Interviewer: The target is a response regulator from Cytophagales, with this sequence: MHILVVDDLITDRFIVKKILQPEYHVTTLASAREAMAFASTRPFDIAILNVMLKDDLDGIDLLQDLREMKGPSFQAFAITCHVDDRRASLLLDSGFVEILKKPFDKDLFNRLLTKYRPAPTLVDAPKLRRRAA

The starting minibinder is: RRRRRRRRRRRRRRRGRRGRRREFRRAVRFLRRNRHQLSARRRYLILKGLLAFAMDNGDFALLAEIERLFDVVYA

Predicted complex (target, then binder):
């Protein structure tokens, strides 16, 4: 599993990479421009995007650009220092599947991530019929 | 005209660096000794401050120290 992290704060890129690197392939990038260049040639499964980037695009704009380029090939998590109910609704409506608050919580992230992997289900019959339909 | 302001800023930077270097060393020792008693949030905030200091000074030896501290904290 490859996780793309985009955050303009070098300290947070360092921390998230050190926390996740033992279990995941992690690429950290500082800007929307770097992220678009990377995505044009490289695949990833999860994007963790800081909502407030310092370049010309914020995290919502970056997600829209990545979605145009990559389609539904990845899931996007927002990460931010602060979020109220209005911003949370906007982020989810924009296509982020989860909203993470700083400080980065590895255990919470790993729990949330199970929703976006093929989960081992003990009862698979309903899912098989769903795929057949 | 800016020479007097630059000298004052350099003096402030030197004093601030000495005080912040002591804080850096204290914070490293504090985190190393108390990591099991600290919340994840407090460990994160301390580590973030250490990283900011090391990066502001362009000091790769301090960054290497912080990486070793990460190994201890998240072992």
């Amino acid at each position: 599993m490859h996780i793309l992290v985009v955050d303009d704060l070098i300290t947070d890129r360092f921390i998230v990479k050190k926390i996740l690197q033992p279990e995941y392939h992690v690429t950290t990038l500082a800007s929307a421009r770097e992220a678009m260049a990377f995505a044009s040639t490289r695949p990833f499964d999860i994007a963790i995007l800081n909502v407030m980037l310092k370049d010309d695009l914020d995290g919502i704009d970056l997600l829209q650009d990545l979605r145009e380029m990559k389609g539904p090939s990845f899931q996007a998590f927002a990460i931010t220092c602060h979020v109220d109910d209005r911003r949370a609704s906007l982020l989810l409506d924009s296509g982020f599947v989860e909203i993470l608050k700083k400080p980065f919580d590895k255990d919470l992230f790993n729990r949330l991530l199970t929703k976006y992997r093929p989960a081992p289900t003990l009862v698979d019959a309903p899912k098989l019929r769903r795929r057949a339909a | 005209r800016r020479r007097r302001r630059r000298r004052r800023r350099r003096r402030r930077r030197r004093r601030g660096r000495r005080g912040r270097r002591r804080e850096f060393r204290r914070a490293v020792r504090f985190l190393r000794r108390n990591r099991h008693q600290l919340s994840a949030r407090r460990r994160y905030l301390i580590l973030k401050g250490l990283l900011a200091f090391a990066m502001d000074n362009g000091d790769f030896a301090l960054l290497a120290e912080i990486e070793r501290l990460f190994d201890v904290v998240y072992a």

Designer: Every structure and outcome here comes from computational prediction, not from measurement.

Interviewer: In the first trial, does the binder attach better after K48L?

Designer: No, it is predicted to attach less well. K48, on the binder's second helix, forms a salt bridge with target D12 and rests against target T11 and I15. With leucine, the model finds no reliable placement for the binder. Leucine is hydrophobic and uncharged, so losing the charge pair is a likely cause.

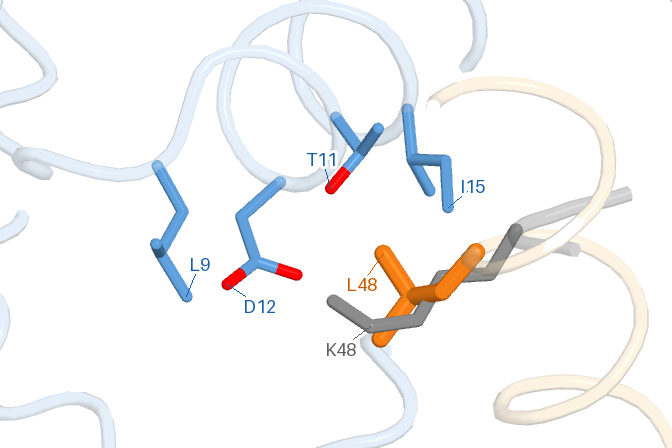
K48L beside target T11, D12 and I15, with the old side chain gray, the new one orange and target residues blue. Throughout, dashed lines are the polar contacts of just the one model drawn; the text goes by what most predictions agree on, which may be fewer bonds.

Interviewer: Tell me plainly whether Y44R helps or harms binding.

Designer: It harms predicted binding. Y44, also on the binder's second helix, hydrogen-bonds to target D12 and lies against target I15 and P103. The arginine variant's position is uncertain. Arginine could in principle pair with aspartate, but it probably cannot replace the aromatic ring against those nonpolar neighbors.

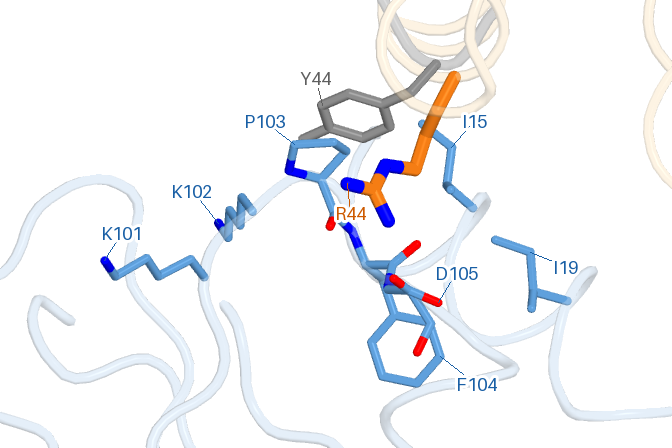
Y44R, laid onto the earlier design's pose, near target I15, K102 and P103.

Interviewer: E67R: keep or toss?

Designer: Toss; modelled binding worsens. E67, on the binder's third helix, only grazes target F14 and K18, yet with arginine no convincing complex emerges. Putting a positive charge near the target's lysine may create repulsion.

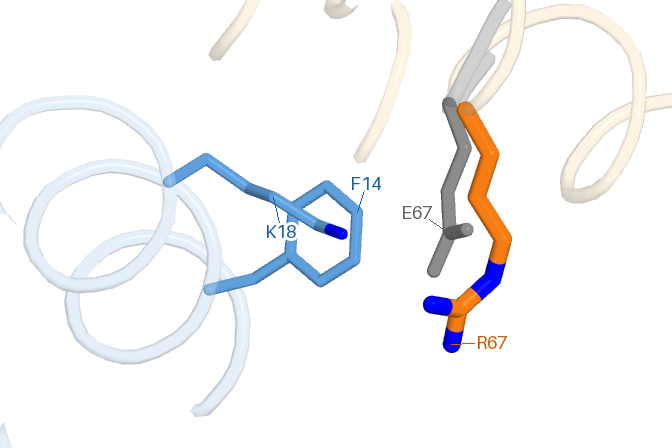
E67R with target F14 and K18.

Interviewer: Is the L51Y variant a stronger binder?

Designer: No, it is expected to be weaker. L51, on the binder's second helix, nestles against T11, F14 and I15 on a target helix. Tyrosine leaves the binding arrangement unresolved, perhaps because its larger, hydroxyl-tipped ring fits this mostly nonpolar spot poorly.

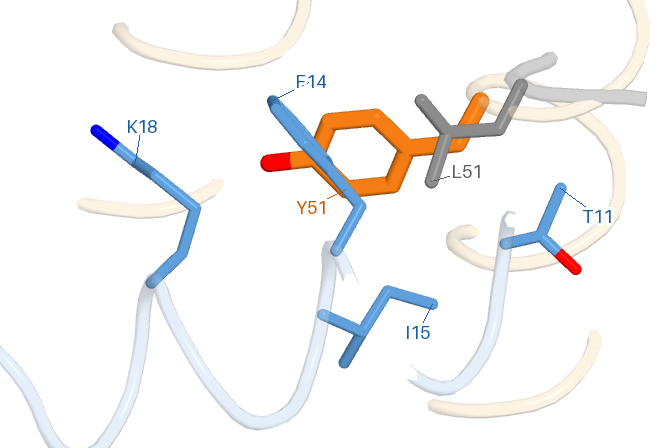
L51Y among target T11, F14, I15 and K18.

Interviewer: Verdict on Y44L?

Designer: Detrimental in the prediction, and the binder has no dependable pose. Leucine might suit target I15 and P103, but it is shorter than tyrosine and cannot hydrogen-bond to target D12. Hydrophobic character alone seems insufficient here.

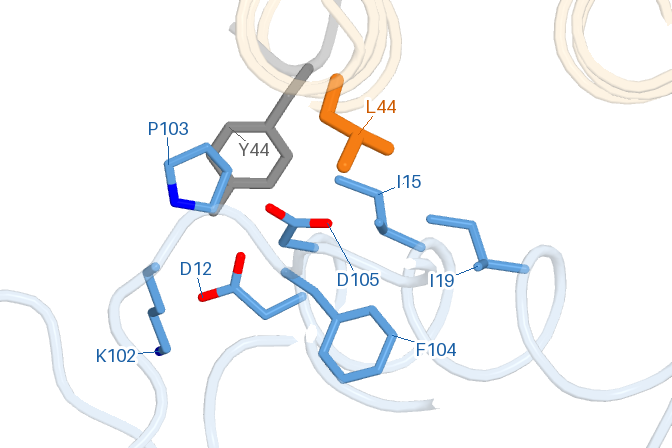
Y44L near target D12, I15 and P103.

Interviewer: What happens to binding if we go with K48P?

Designer: Computed binding gets weaker, and the model cannot place the binder with confidence. Proline gives up the salt bridge to target D12. It also lacks the backbone hydrogen that helices rely on, so it may distort the binder's second helix.

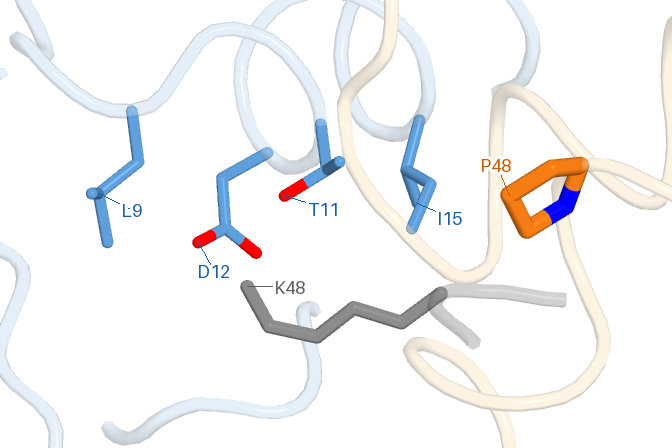
K48P, laid onto the earlier design's pose, with target T11, D12 and I15.

Interviewer: Does the binder attach better after L51Q?

Designer: No, the prediction is that it attaches less well. Leucine's contacts with target T11, F14 and I15 give way to an uncertain complex. Glutamine is similar in size but polar, and burying an amide without hydrogen-bond partners is costly. Together with L51Y, this suggests a need for a compact hydrophobic side chain.

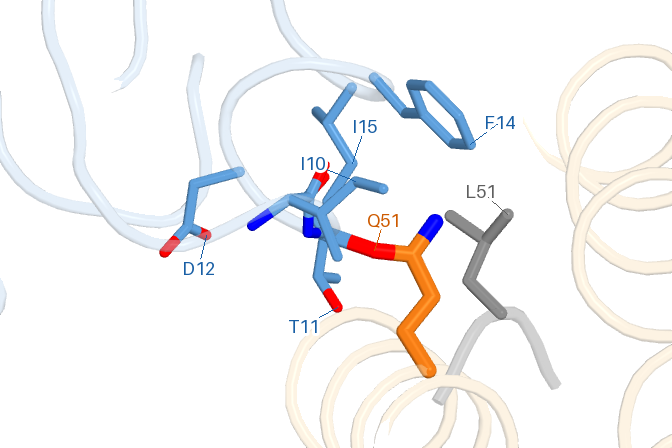
L51Q beside target T11, F14 and I15.

Interviewer: Does M55F help or harm?

Designer: It helps predicted binding greatly. M55, on the binder's second helix, touches target I10 and F14; phenylalanine keeps those contacts and also reaches target T11. A broad, rigid ring plausibly covers this patch better than flexible methionine. The M55F design becomes the template, the running best on which mutations are made and judged.

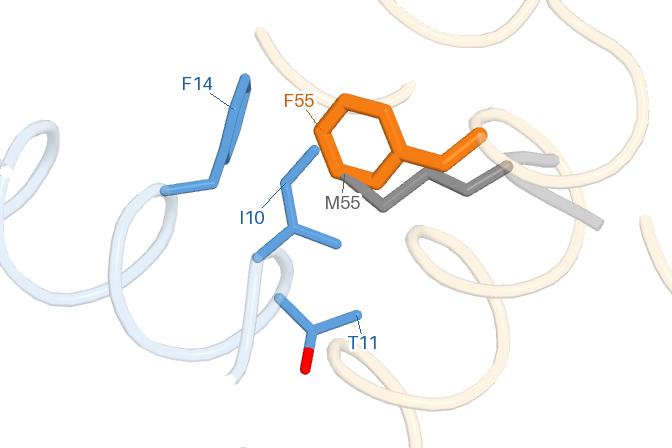
M55F with target I10, T11 and F14.

Interviewer: R14A on the binder: keep or toss?

Designer: Either; modelled binding is about the same. This position on the binder's first helix makes no lasting contact with the target as arginine or alanine, which probably explains the indifference. The template keeps its arginine.

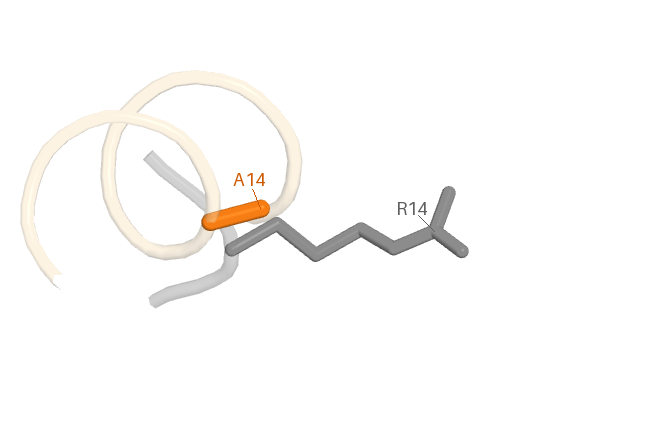
R14A on the binder, with no target residue close enough to draw.

Interviewer: Is the Y44E variant a stronger binder?

Designer: No, it is predicted to be far weaker. In the template, Y44 hydrogen-bonds to target D12 and sits against it and target I15, K102 and P103. Glutamate yields no trustworthy arrangement. It removes the ring and brings a negative charge toward that aspartate, likely adding repulsion to lost packing.

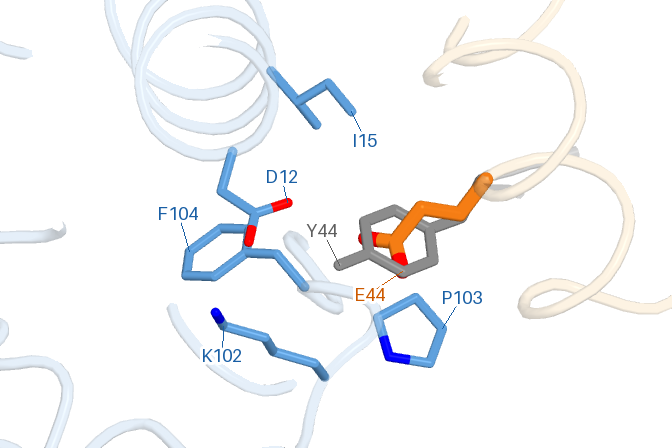
Y44E near target D12, I15, K102 and P103.

Interviewer: Verdict on K48Y?

Designer: Detrimental, as computed. Tyrosine still touches target T11 and D12, but a hydrogen bond to D12 replaces the salt bridge. Binder Y44 loses its own hydrogen bond to that aspartate while gaining contact with target I19 and F104, and binder R41 meets target P103. The added packing apparently does not repay the weakened polar interactions.

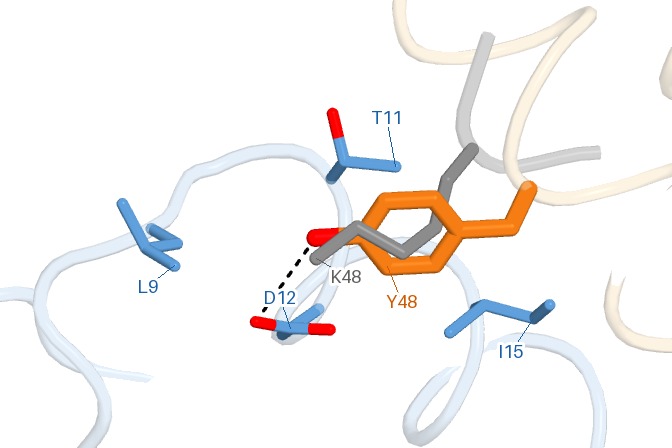
K48Y beside target T11, D12 and I15.

Interviewer: What happens with Y44H?

Designer: Predicted binding gets much weaker, with no clear placement on the target. Histidine is aromatic and can hydrogen-bond, but it is smaller and more polar than tyrosine. It may be unable to reach target D12 while covering target I15 and P103.

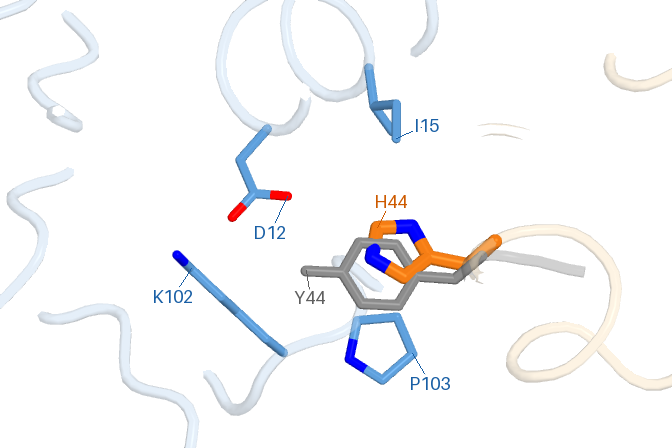
Y44H with target D12, I15, K102 and P103.

Interviewer: Does the binder attach better after F55Q?

Designer: No, it is expected to attach far less well. Phenylalanine covers target I10, T11 and F14, whereas glutamine leaves the pose in doubt. Since methionine also supports a defined complex, nonpolar surface appears to be what this patch requires.

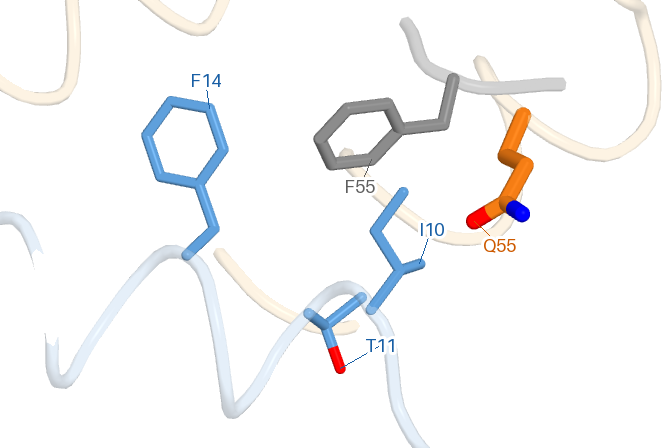
F55Q near target I10, T11 and F14.

Interviewer: Plainly, does E67P help or harm?

Designer: It harms modelled binding. In the M55F template, binder E67 leans on target F14 and K18 and forms a salt bridge with that lysine. Proline holds no consistent contact with the target. The lost interactions could be responsible, as could strain in the binder's third helix.

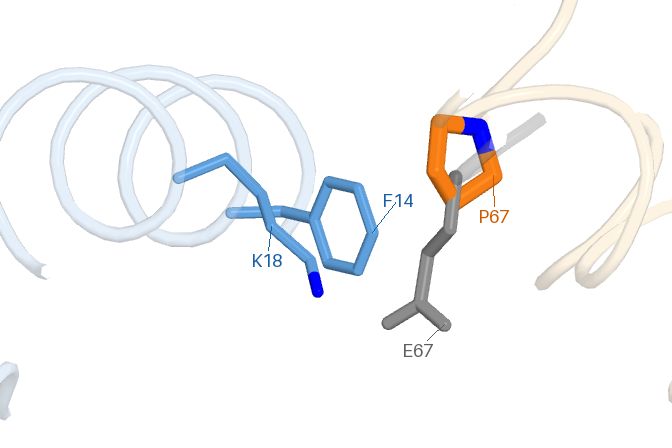
E67P beside target F14 and K18.

Interviewer: K48V: keep or toss?

Designer: Toss; predicted binding worsens. Valine stays against target T11 but loses both the packing and the salt bridge with target D12. Like the leucine, proline and tyrosine variants, it points to the value of a long, positively charged side chain here.

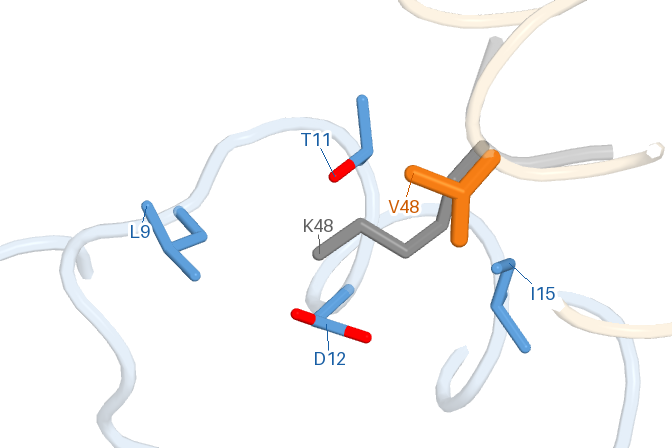
K48V with target T11, D12 and I15.

Interviewer: Is the E67N variant a stronger binder?

Designer: No, it is predicted to bind about as well. Asparagine loses touch with target F14 but remains against target K18, trading the salt bridge for a hydrogen bond. A neutral partner for that lysine thus seems sufficient, a role neither arginine nor proline fills well. The template retains E67.

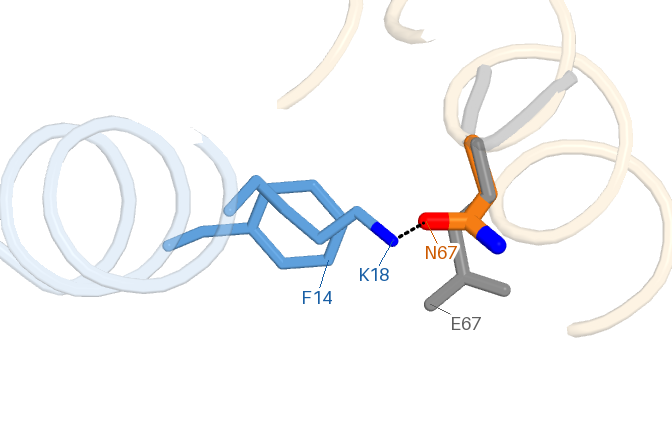
E67N near target F14 and K18.

Interviewer: Verdict on F70M?

Designer: Strongly beneficial in the prediction. On the binder's third helix, methionine touches target F14, I15 and K18, just as phenylalanine does, so its contacts alone don't explain the gain. Next door, however, binder D71 gains a salt bridge with target K18. The slimmer, flexible side chain may let the surfaces settle so that this pair can form. M55F/F70M is now the template.

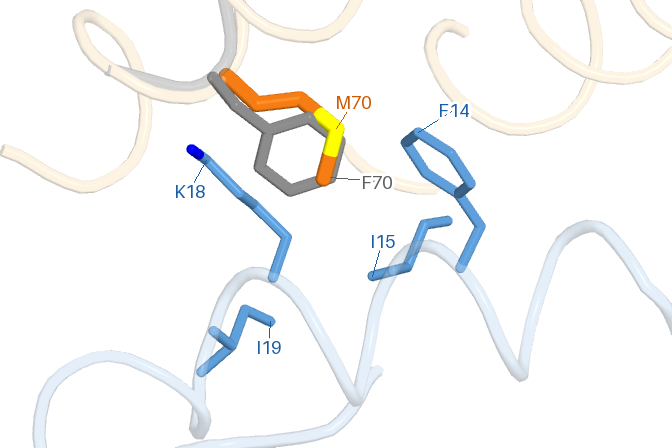
F70M among target F14, I15, K18 and I19.

Interviewer: What happens if we go with R41F?

Designer: Nothing really; computed binding is roughly unchanged. R41, on the binder's second helix, rests against P103 in a target loop, while phenylalanine only brushes it. That contact seems to contribute little, and the template keeps R41.

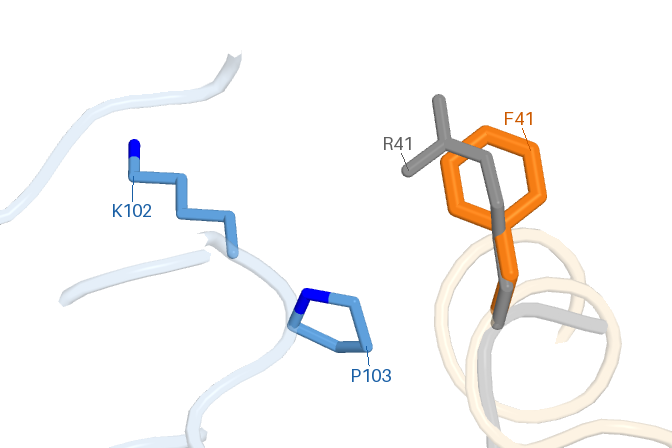
R41F beside target K102 and P103.

Interviewer: Does the binder attach better after D59S?

Designer: No, about as before in the prediction. Neither aspartate nor serine in this binder loop engages the target consistently. Binder L63 picks up a contact with target F14, without evident benefit, and the mutation is not carried forward.

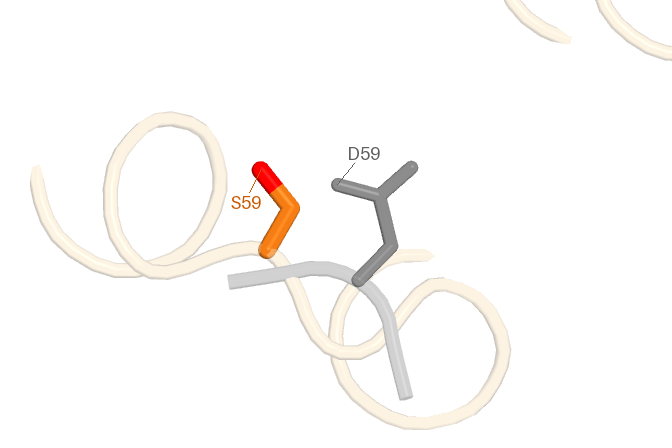
D59S, with no target residue near enough to draw.

Interviewer: Which design is best overall?

Designer: M55F/F70M, which is predicted to bind far better than the starting design and has a confidently modelled interface. Its sequence is: RRRRRRRRRRRRRRRGRRGRRREFRRAVRFLRRNRHQLSARRRYLILKGLLAFAFDNGDFALLAEIERLMDVVYA

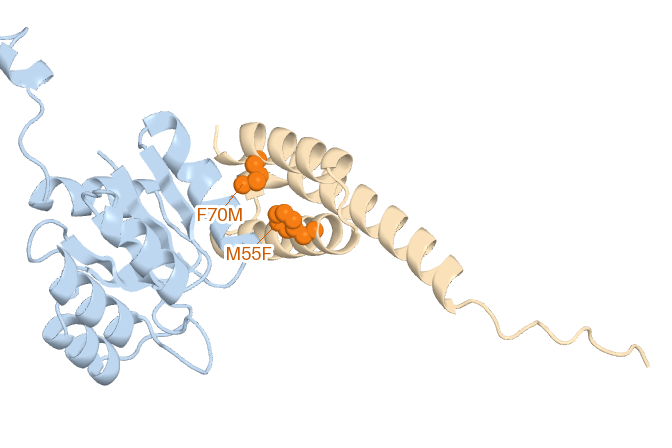
The whole final complex, with the target pale blue, the binder pale orange and the M55F/F70M side chains as orange spheres.

Interviewer: What does this target want from a binder?

Designer: The predictions favor nonpolar cover for the target helix bearing I10, T11, F14, I15 and I19, with a shape suited to each spot. On the binder, that means compact leucine at 51, aromatic phenylalanine at 55 and flexible methionine at 70. Phenylalanine beats methionine at 55 and loses to it at 70, so bulk alone is a poor guide. Binder Y74 covers target I19, though no trial tests it.

They also favor partners for the charges flanking that patch. Target D12 takes a hydrogen bond from binder Y44, whose ring lies against target I15 and P103, and a salt bridge from binder K48, which also hydrogen-bonds to target T11 in the final design. Target K18 pairs with binder D71, another position left unmutated, while glutamate and asparagine serve about equally at binder position 67.

Interviewer: And what should a binder avoid?

Designer: The predictions disfavor every replacement tried for binder Y44 and K48, along with glutamine at 51 or 55, tyrosine at 51, and arginine or proline at 67. The mutations tried at binder positions 14, 41 and 59 make little predicted difference, so those look like the safer places to vary.